# Nanobody design against an MBL fold metallo-hydrolase

Target, an MBL fold metallo-hydrolase: MKITWFGGTTVRVHLGGMILVVDAAGAPTGIDQAELLSGADRSVSLSSPDPSLSVIDPTGWRPRRVRRAIDENEREEPVELFLIGDGSLLIEAVGEPPLVLLCGPPPRFGRWADDSVLVMFGAGEEMAASATLLLDIARPRLIVLAAPESEVDPAISAIAEHLGGAGLVALETGLALEV

Starting nanobody, numbered sequentially along the chain: EVQLLESGGGLVQAGDSLRLSCAASGRTFSDYAMGWFRQAPGKEREFVAAINRDGSIKYYADSVKGRFTISRDNAKNTVYLQMNSLKPEDTAIYYCAAELASDFMRLPRAGDYDYWGQGTQVTVSS

Predicted structure:
């Protein structure tokens, strides 16, 4: 999967052969909307979510199994989106780790979170508190801090001793992360 | 200590492809995160791509995403930059860089890298 952060909670994600853009309308001033949305298959808002999206309890959620050609399921979507908690999004594509866009305190997760990629936003103190709570109950594959350097640096210092083998990366504007 | 040597640069036309290689000397190559930077005439050195020690995490500058691919072969102590759909704006000296990997990967900045190659020239004509 590929993740590009544009500031705030605005991200462009390539996964499962699709392009998803999150919070395009809320993008920071100076972001080219045409380029941000270029080739996008879906666009979602975290602050005004589409009422058709499923709201789920992430403790009970289970990842889809990888399907082979001989075990076809015509009802299976390439990418599924689920609302979890207040303004957070769980994104699943077959063959990709679960992707979480976390906006606020982490909910309780199921065991699937140990294989997840989890993106955090906001102030460094809030990200550090959320990561510390998360790492007490799960050990994701990767924690991604999508915030300015001034917020990331103190958050890294607070989180690093709690990682226990989880990956930690920073993501700033003008970069694309591939996982 | 690591020594780095870039190769594969040259003169090409717009729309062509090139593959850069960076050979590292040393037994501990797999302990290093690797990066590619470039410097055009009259400009500052800029980030192009980076890869963590096992290749599971890659970063790209926005200007090269979708066109360039970084990869590594730890058995051959080599990092690669596959450059597709080359533009005149890609004309630069390309540098390979290395830093000791850690439990986290920060925003790739030139100041974070301990070891540098001598560079290889890439020239893209119209």

All structures and binding effects described here were predicted by computation, and none was measured.

## The charged residues of CDR2 and CDR3

The first candidate, R106→S in the nanobody's CDR3, scored far below the starting design. R106 had formed salt bridges with E149 and D153, acidic residues on a helical part of the target. Serine is uncharged and too short to span that distance, and with it the nanobody could not be placed reliably on the target. Losing the charge pairing was a likely cause. The starting sequence remained the working design.

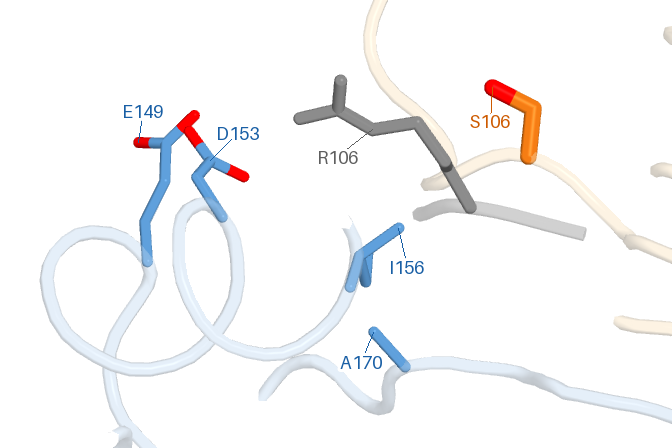
R106→S beside target E149, D153, I156 and A170, with the old side chain in gray, the new one in orange and target residues in blue. Here and below, any dashes link polar atoms that lie close in one sampled model; the discussion ignores those that don't recur across predictions.

K58→E, in CDR2, also scored far below the working design. K58 had rested against target E178, and their backbones had shared a hydrogen bond. Glutamate can in principle make the same backbone bond, but it brings a negative charge next to an acidic target residue. Repulsion may have contributed, although the predicted complex was too uncertain to show it, and the substitution was dropped.

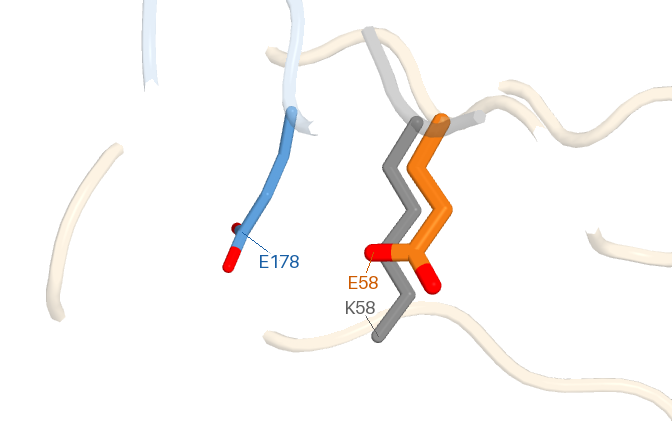
The nanobody's K58→E substitution next to target E178.

With R109→W in CDR3, the candidate scored far below the working design. The arginine had bridged to the carboxylates of target E149 and E172. Tryptophan offers a large, rigid ring with no charge to pair with them, and no dependable binding arrangement emerged. Side-chain size alone did not appear to satisfy this acidic spot, so R109 stayed.

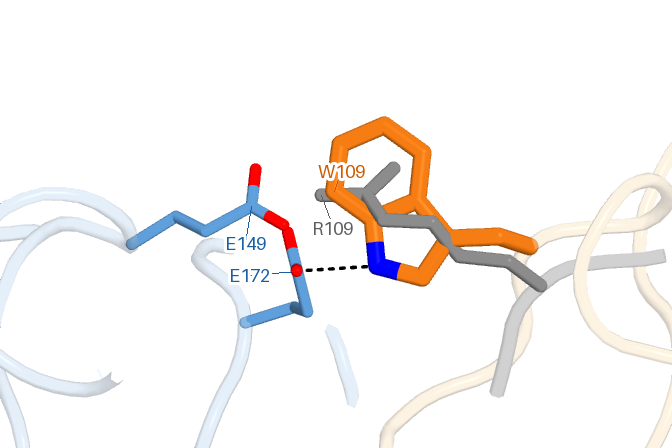
R109→W shown with target E149 and E172.

D103→F, also in CDR3, scored about level with the working design. D103 had made a backbone hydrogen bond with the backbone of target L168, whereas the phenylalanine lay against target L163 instead. The new nonpolar contact may have offset the missing bond, and the acidic side chain did not seem essential. The substitution was not carried forward.

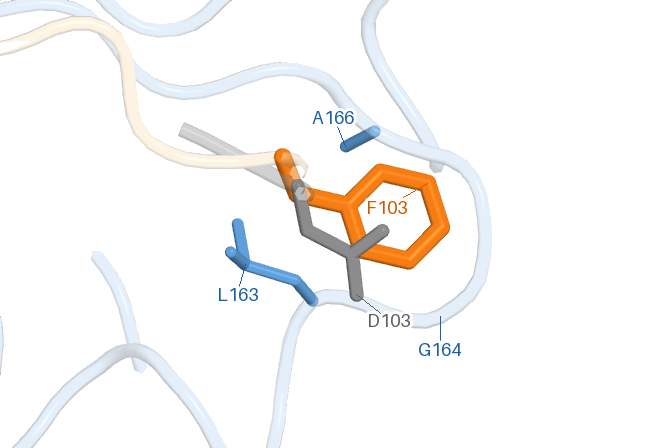
D103→F near target L163, G164 and A166.

The R106→N candidate scored below the working design. Asparagine kept no stable contact with the target, so the salt bridges from this position to target E149 and D153 were gone. Neighbors in the loop changed too: M105 lost its backbone hydrogen bond to target A170, L107 came away from target E172 and L175, and P108 settled against L175. Since serine had also scored lower, a short polar group was probably no replacement for arginine's reach and charge. R106 was retained.

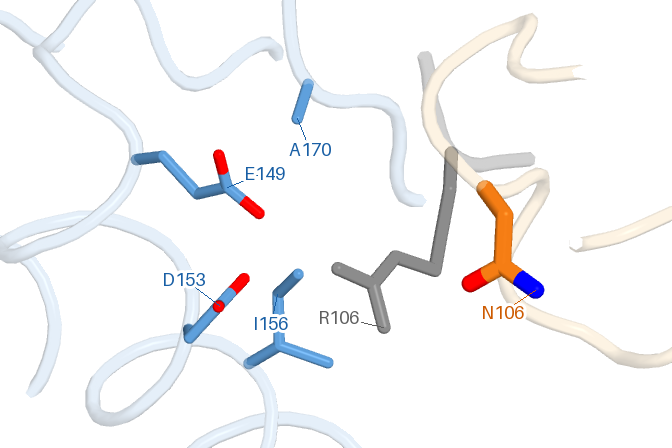
R106→N with target E149, D153, I156 and A170 around it.

Back in CDR2, K58→F scored far below the working design and was discarded. Where lysine had lain along target E178 and bonded to its backbone, phenylalanine left the nanobody without a trustworthy placement. This ring is neutral, so charge repulsion could not account for both results at position 58. A more consistent reading was that lysine itself contributed something, perhaps its positive charge near E178 or its slender, flexible shape.

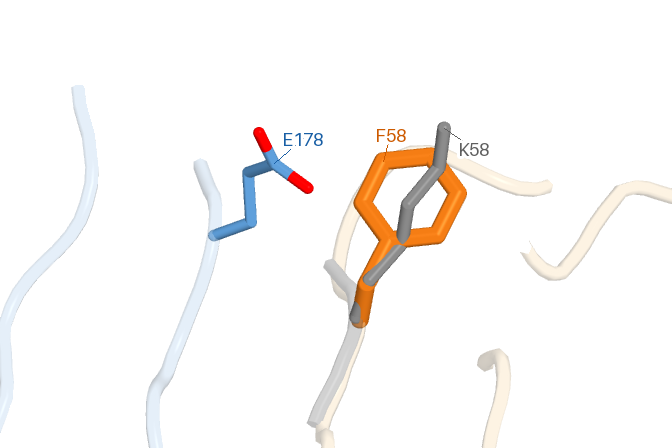
K58→F alongside target E178.

## Nonpolar and aromatic residues of the loops

The CDR2 substitution I57→W scored much the same as the working design. Isoleucine had touched L142 and V169 on the target's strands. Tryptophan kept those contacts and extended to target L177, while the nanobody's F104 picked up target A160. This nonpolar patch seemed able to accommodate the larger ring, but the added contact brought no predicted benefit, and I57 stayed.

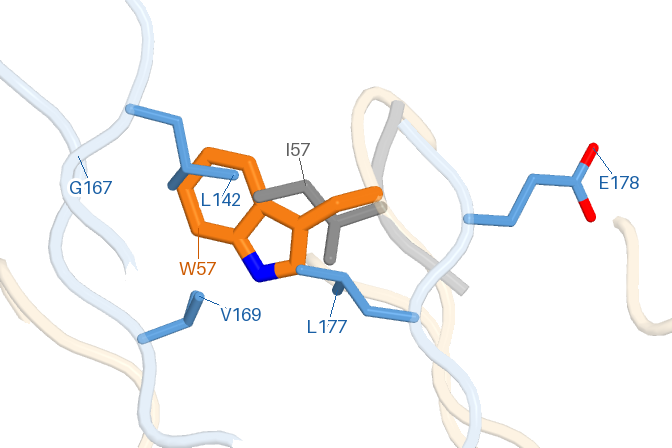
I57→W among target L142, G167, V169, L177 and E178.

L100→R, near the start of CDR3, scored above the working design. Neither leucine nor arginine held a persistent contact with the target. Elsewhere in the nanobody, Y59 gained packing against target A170, M105 lost its backbone bond to that residue, and R106 lost its salt bridge to target E149. These shifts did not explain the gain. Extra positive charge might have suited an acidic binding site, or the loop's shape might have changed, but both ideas were conjecture. The candidate became the working design.

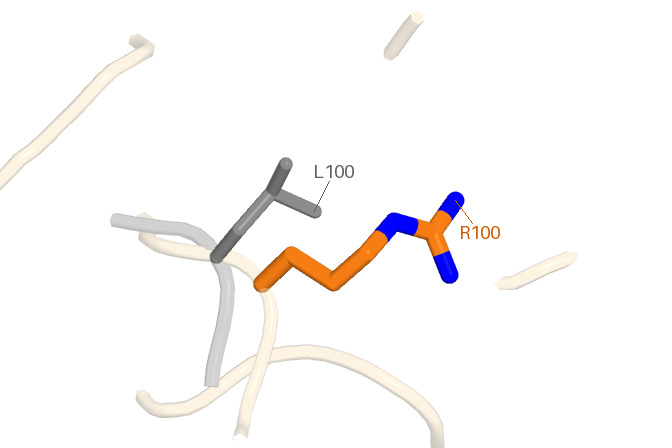
L100→R, with no target residue close enough to be drawn.

On that new background, F104→L scored below the working design. Leucine contacted target I156 and L168 just as phenylalanine had, although the nanobody's Y59 no longer leaned on target A170. The smaller side chain probably filled the space between the target's helix and strand less completely. Touching the same residues did not guarantee an equally good fit, and F104 was kept.

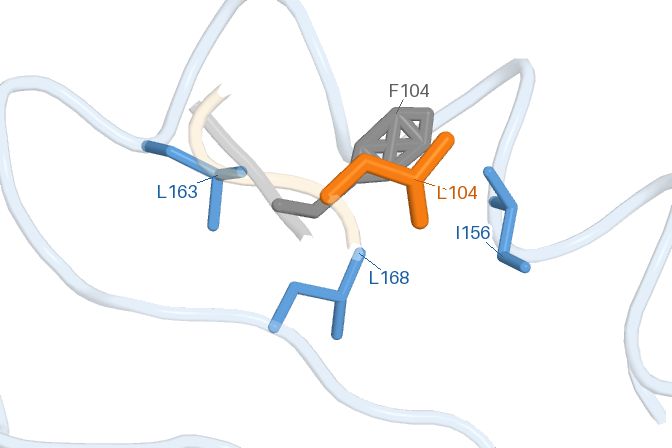
F104→L facing target I156, L163 and L168.

Y59→R in CDR2 gave a candidate that scored far below the working design. The tyrosine had packed against target A170 and L177 and had hydrogen-bonded to the backbone of A170. With arginine, the prediction did not settle on a credible complex. Arginine can donate hydrogen bonds, but its charged tip was probably a poor match for a largely nonpolar surface that had held an aromatic ring. The tyrosine remained.

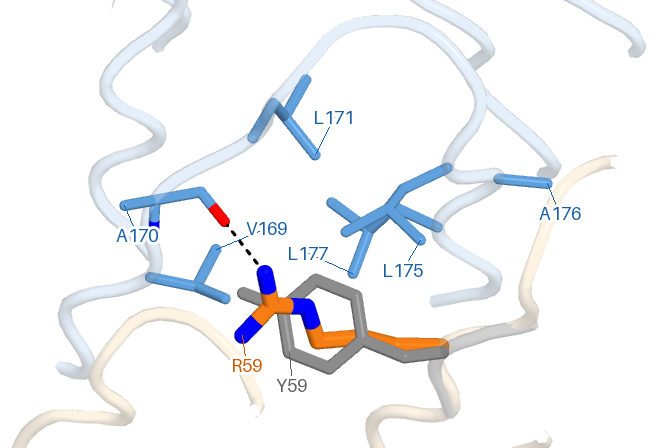
Y59→R amid target V169, A170, L171, L175, A176 and L177.

## Along CDR3 and into CDR1

R109→G scored below the working design and was set aside. Glycine, which has no side chain, gave up the salt bridges to target E149 and E172 and made no lasting contact in their place. The nanobody's M105 recovered its backbone bond with target A170, while Y59 lost its packing there. A very large and a very small neutral residue had now both scored lower at position 109, which pointed to the charge pairing as the useful feature.

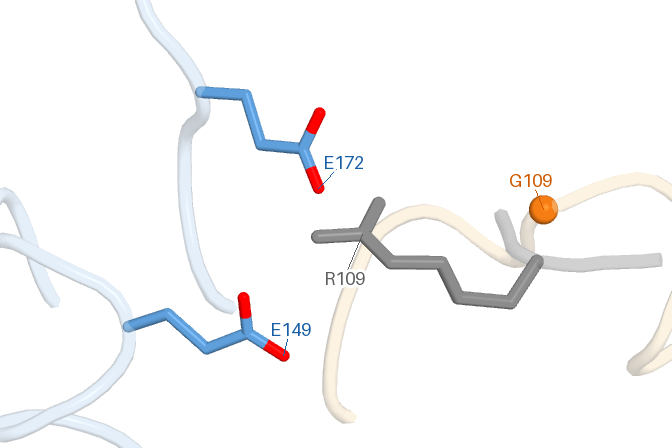
R109→G opposite target E149 and E172.

At the adjacent position, P108→A scored above the working design. Proline had sat against target L175, whereas alanine only grazed target E172 and L175. The larger rearrangement came in CDR2. Y59 left target A170, moved its hydrogen bond to the backbone of target E172 and gained packing against target L171 and A176, while I57 lost contact with target V169. Removing proline's constraint on the backbone may have let the nanobody seat itself differently. The working design now carried L100→R + P108→A.

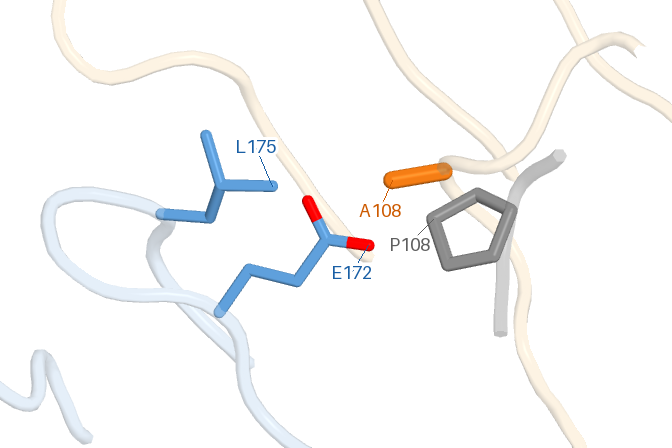
P108→A next to target E172 and L175.

The candidate with D103→G scored below the updated working design. Glycine preserved the backbone hydrogen bond to target L168, so the contacts offered no explanation. One possibility was that glycine made the loop more flexible, raising the cost of holding it against the target's strand. That would fit the earlier tolerance of phenylalanine, which restricts the backbone much as aspartate does. D103 stayed in place.

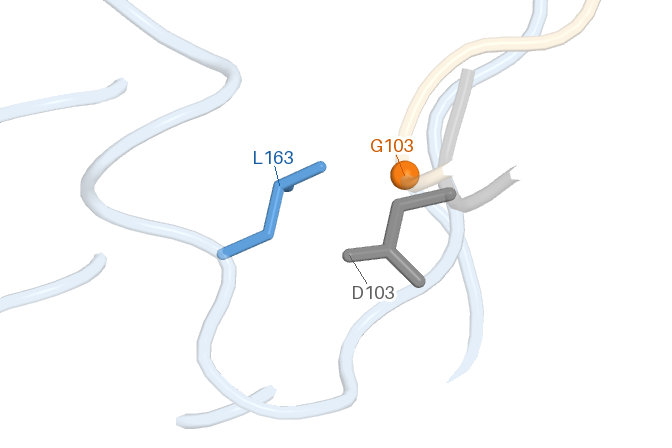
D103→G near target L163.

In CDR1, A33→N scored above the working design. Neither residue engaged the target consistently, and no contact was seen to change elsewhere, so the interface did not reveal a cause. An indirect effect, such as support for the neighboring loops, was possible but unconfirmed. The substitution was adopted, making the working design A33→N + L100→R + P108→A.

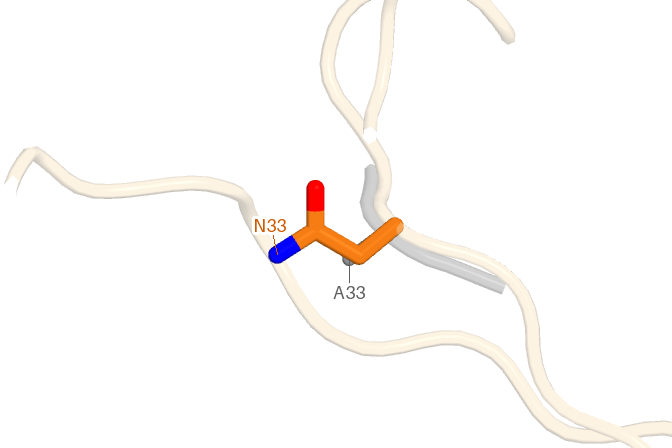
A33→N in the nanobody, with no target residue near enough to appear.

## Side chains facing the target's strands

I57→W was tried again in this background and scored far below the working design. Isoleucine now touched only target L142, while tryptophan reached target L142, V169, L177 and V179. The nanobody's Y60 gained packing against target E178 and D103 against target L163, but M105 lost its contact with target V169.

The broader contact did not readily explain the drop. The same substitution had been neutral in the starting design, so the bulky ring may have fitted the earlier arrangement while disturbing the later one. No candidate isolated which of the intervening substitutions changed its effect. The working design kept I57.

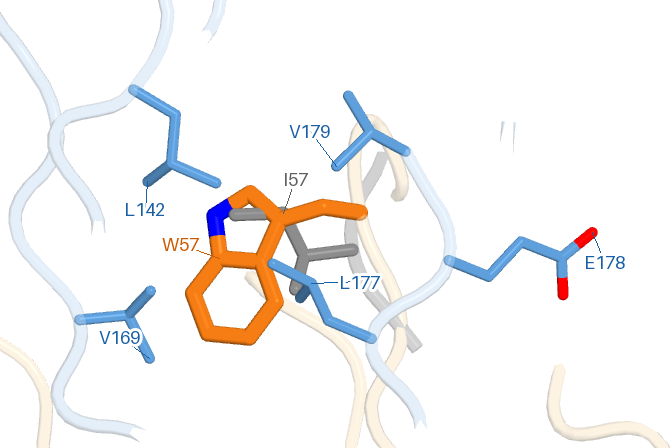
I57→W surrounded by target L142, V169, L177, E178 and V179.

D103→Y scored on a par with the working design. Tyrosine retained the backbone hydrogen bond to target L168 and added packing against target I156, A160, L163 and L168. As with phenylalanine, an aromatic ring found nonpolar surface here without improving predicted binding. Whatever the packing contributed may have been balanced by the cost of accommodating the ring, and the substitution was not adopted.

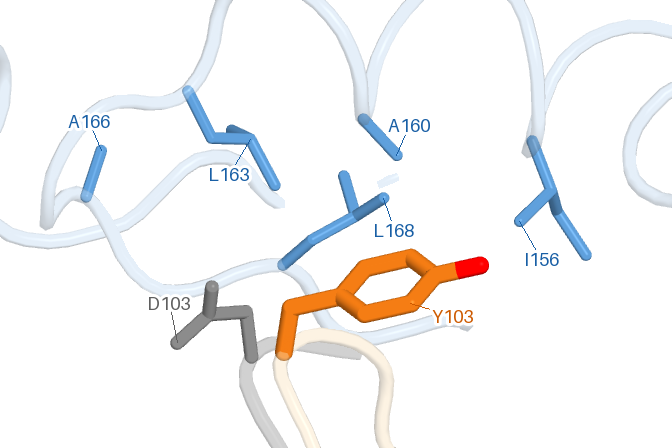
D103→Y beside target I156, A160, L163, A166 and L168.

With Y59→W, the candidate scored below the working design. Tyrosine had nestled among target L171, L175, A176 and L177 and had hydrogen-bonded to the backbone of target E172. Tryptophan lay against target V169 and L177 and lacked that bond. New contacts from the nanobody's I57 to target L177 and from R106 to target E149 did not make up the difference. Together with the arginine result, this suggested that the site suited tyrosine's combination of a compact ring and a hydroxyl group, and Y59 was kept.

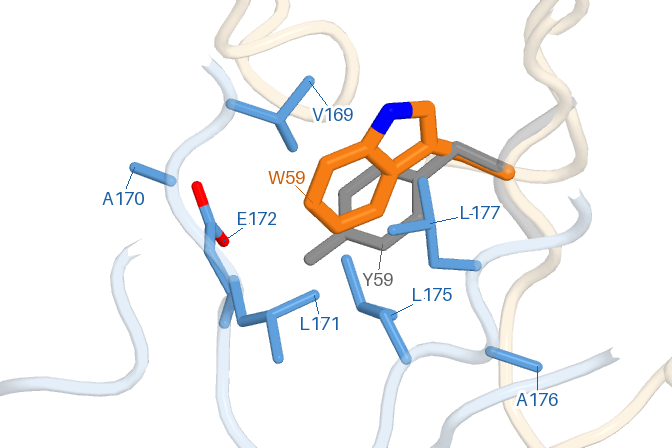
Y59→W with target V169, A170, L171, E172, L175, A176 and L177.

## The interface as a whole

The best design overall carried A33→N + L100→R + P108→A. It scored far above the starting design, and its interface was predicted with confidence.

Final nanobody sequence: EVQLLESGGGLVQAGDSLRLSCAASGRTFSDYNMGWFRQAPGKEREFVAAINRDGSIKYYADSVKGRFTISRDNAKNTVYLQMNSLKPEDTAIYYCAAERASDFMRLARAGDYDYWGQGTQVTVSS

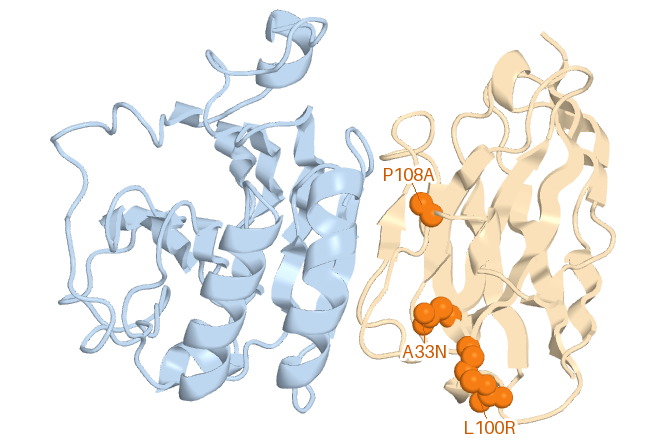
The whole final complex, with the target in pale blue, the nanobody in pale orange and the side chains that differ from the start as orange spheres.

The predictions favored a binder that paired its backbone with the target's strands. In the final model, nanobody K58 and Y60 bonded to target E178 and A176, D103 bonded to target L168, and M105 bonded to target L168 and A170. Side chains packed around these bonds, with I57 on target L142, M105 on target V169, and the framework residues F47 and K65 on target L175 and A176, respectively.

Among the residues tried, the predictions preferred tyrosine at binder position 59, where it could both pack and bond to the target's backbone, and phenylalanine at 104, against target I156, L168 and A170. They also favored long, positively charged side chains near the target's acidic residues: K58 beside E178, R106 paired with D153 and R109 paired with E149. The predicted gains came from positions with little or no direct contact, through asparagine at 33, arginine at 100 and alanine at 108.

The changes to avoid, by these predictions, were removing the positive charge at binder positions 58, 106 or 109, exchanging Y59 for arginine or tryptophan, shrinking F104 to leucine and placing glycine at 103. Extra aromatic bulk offered no expected advantage in binding, as it was merely tolerated at 103 and ranged from neutral to strongly unfavorable at 57, depending on the rest of the nanobody.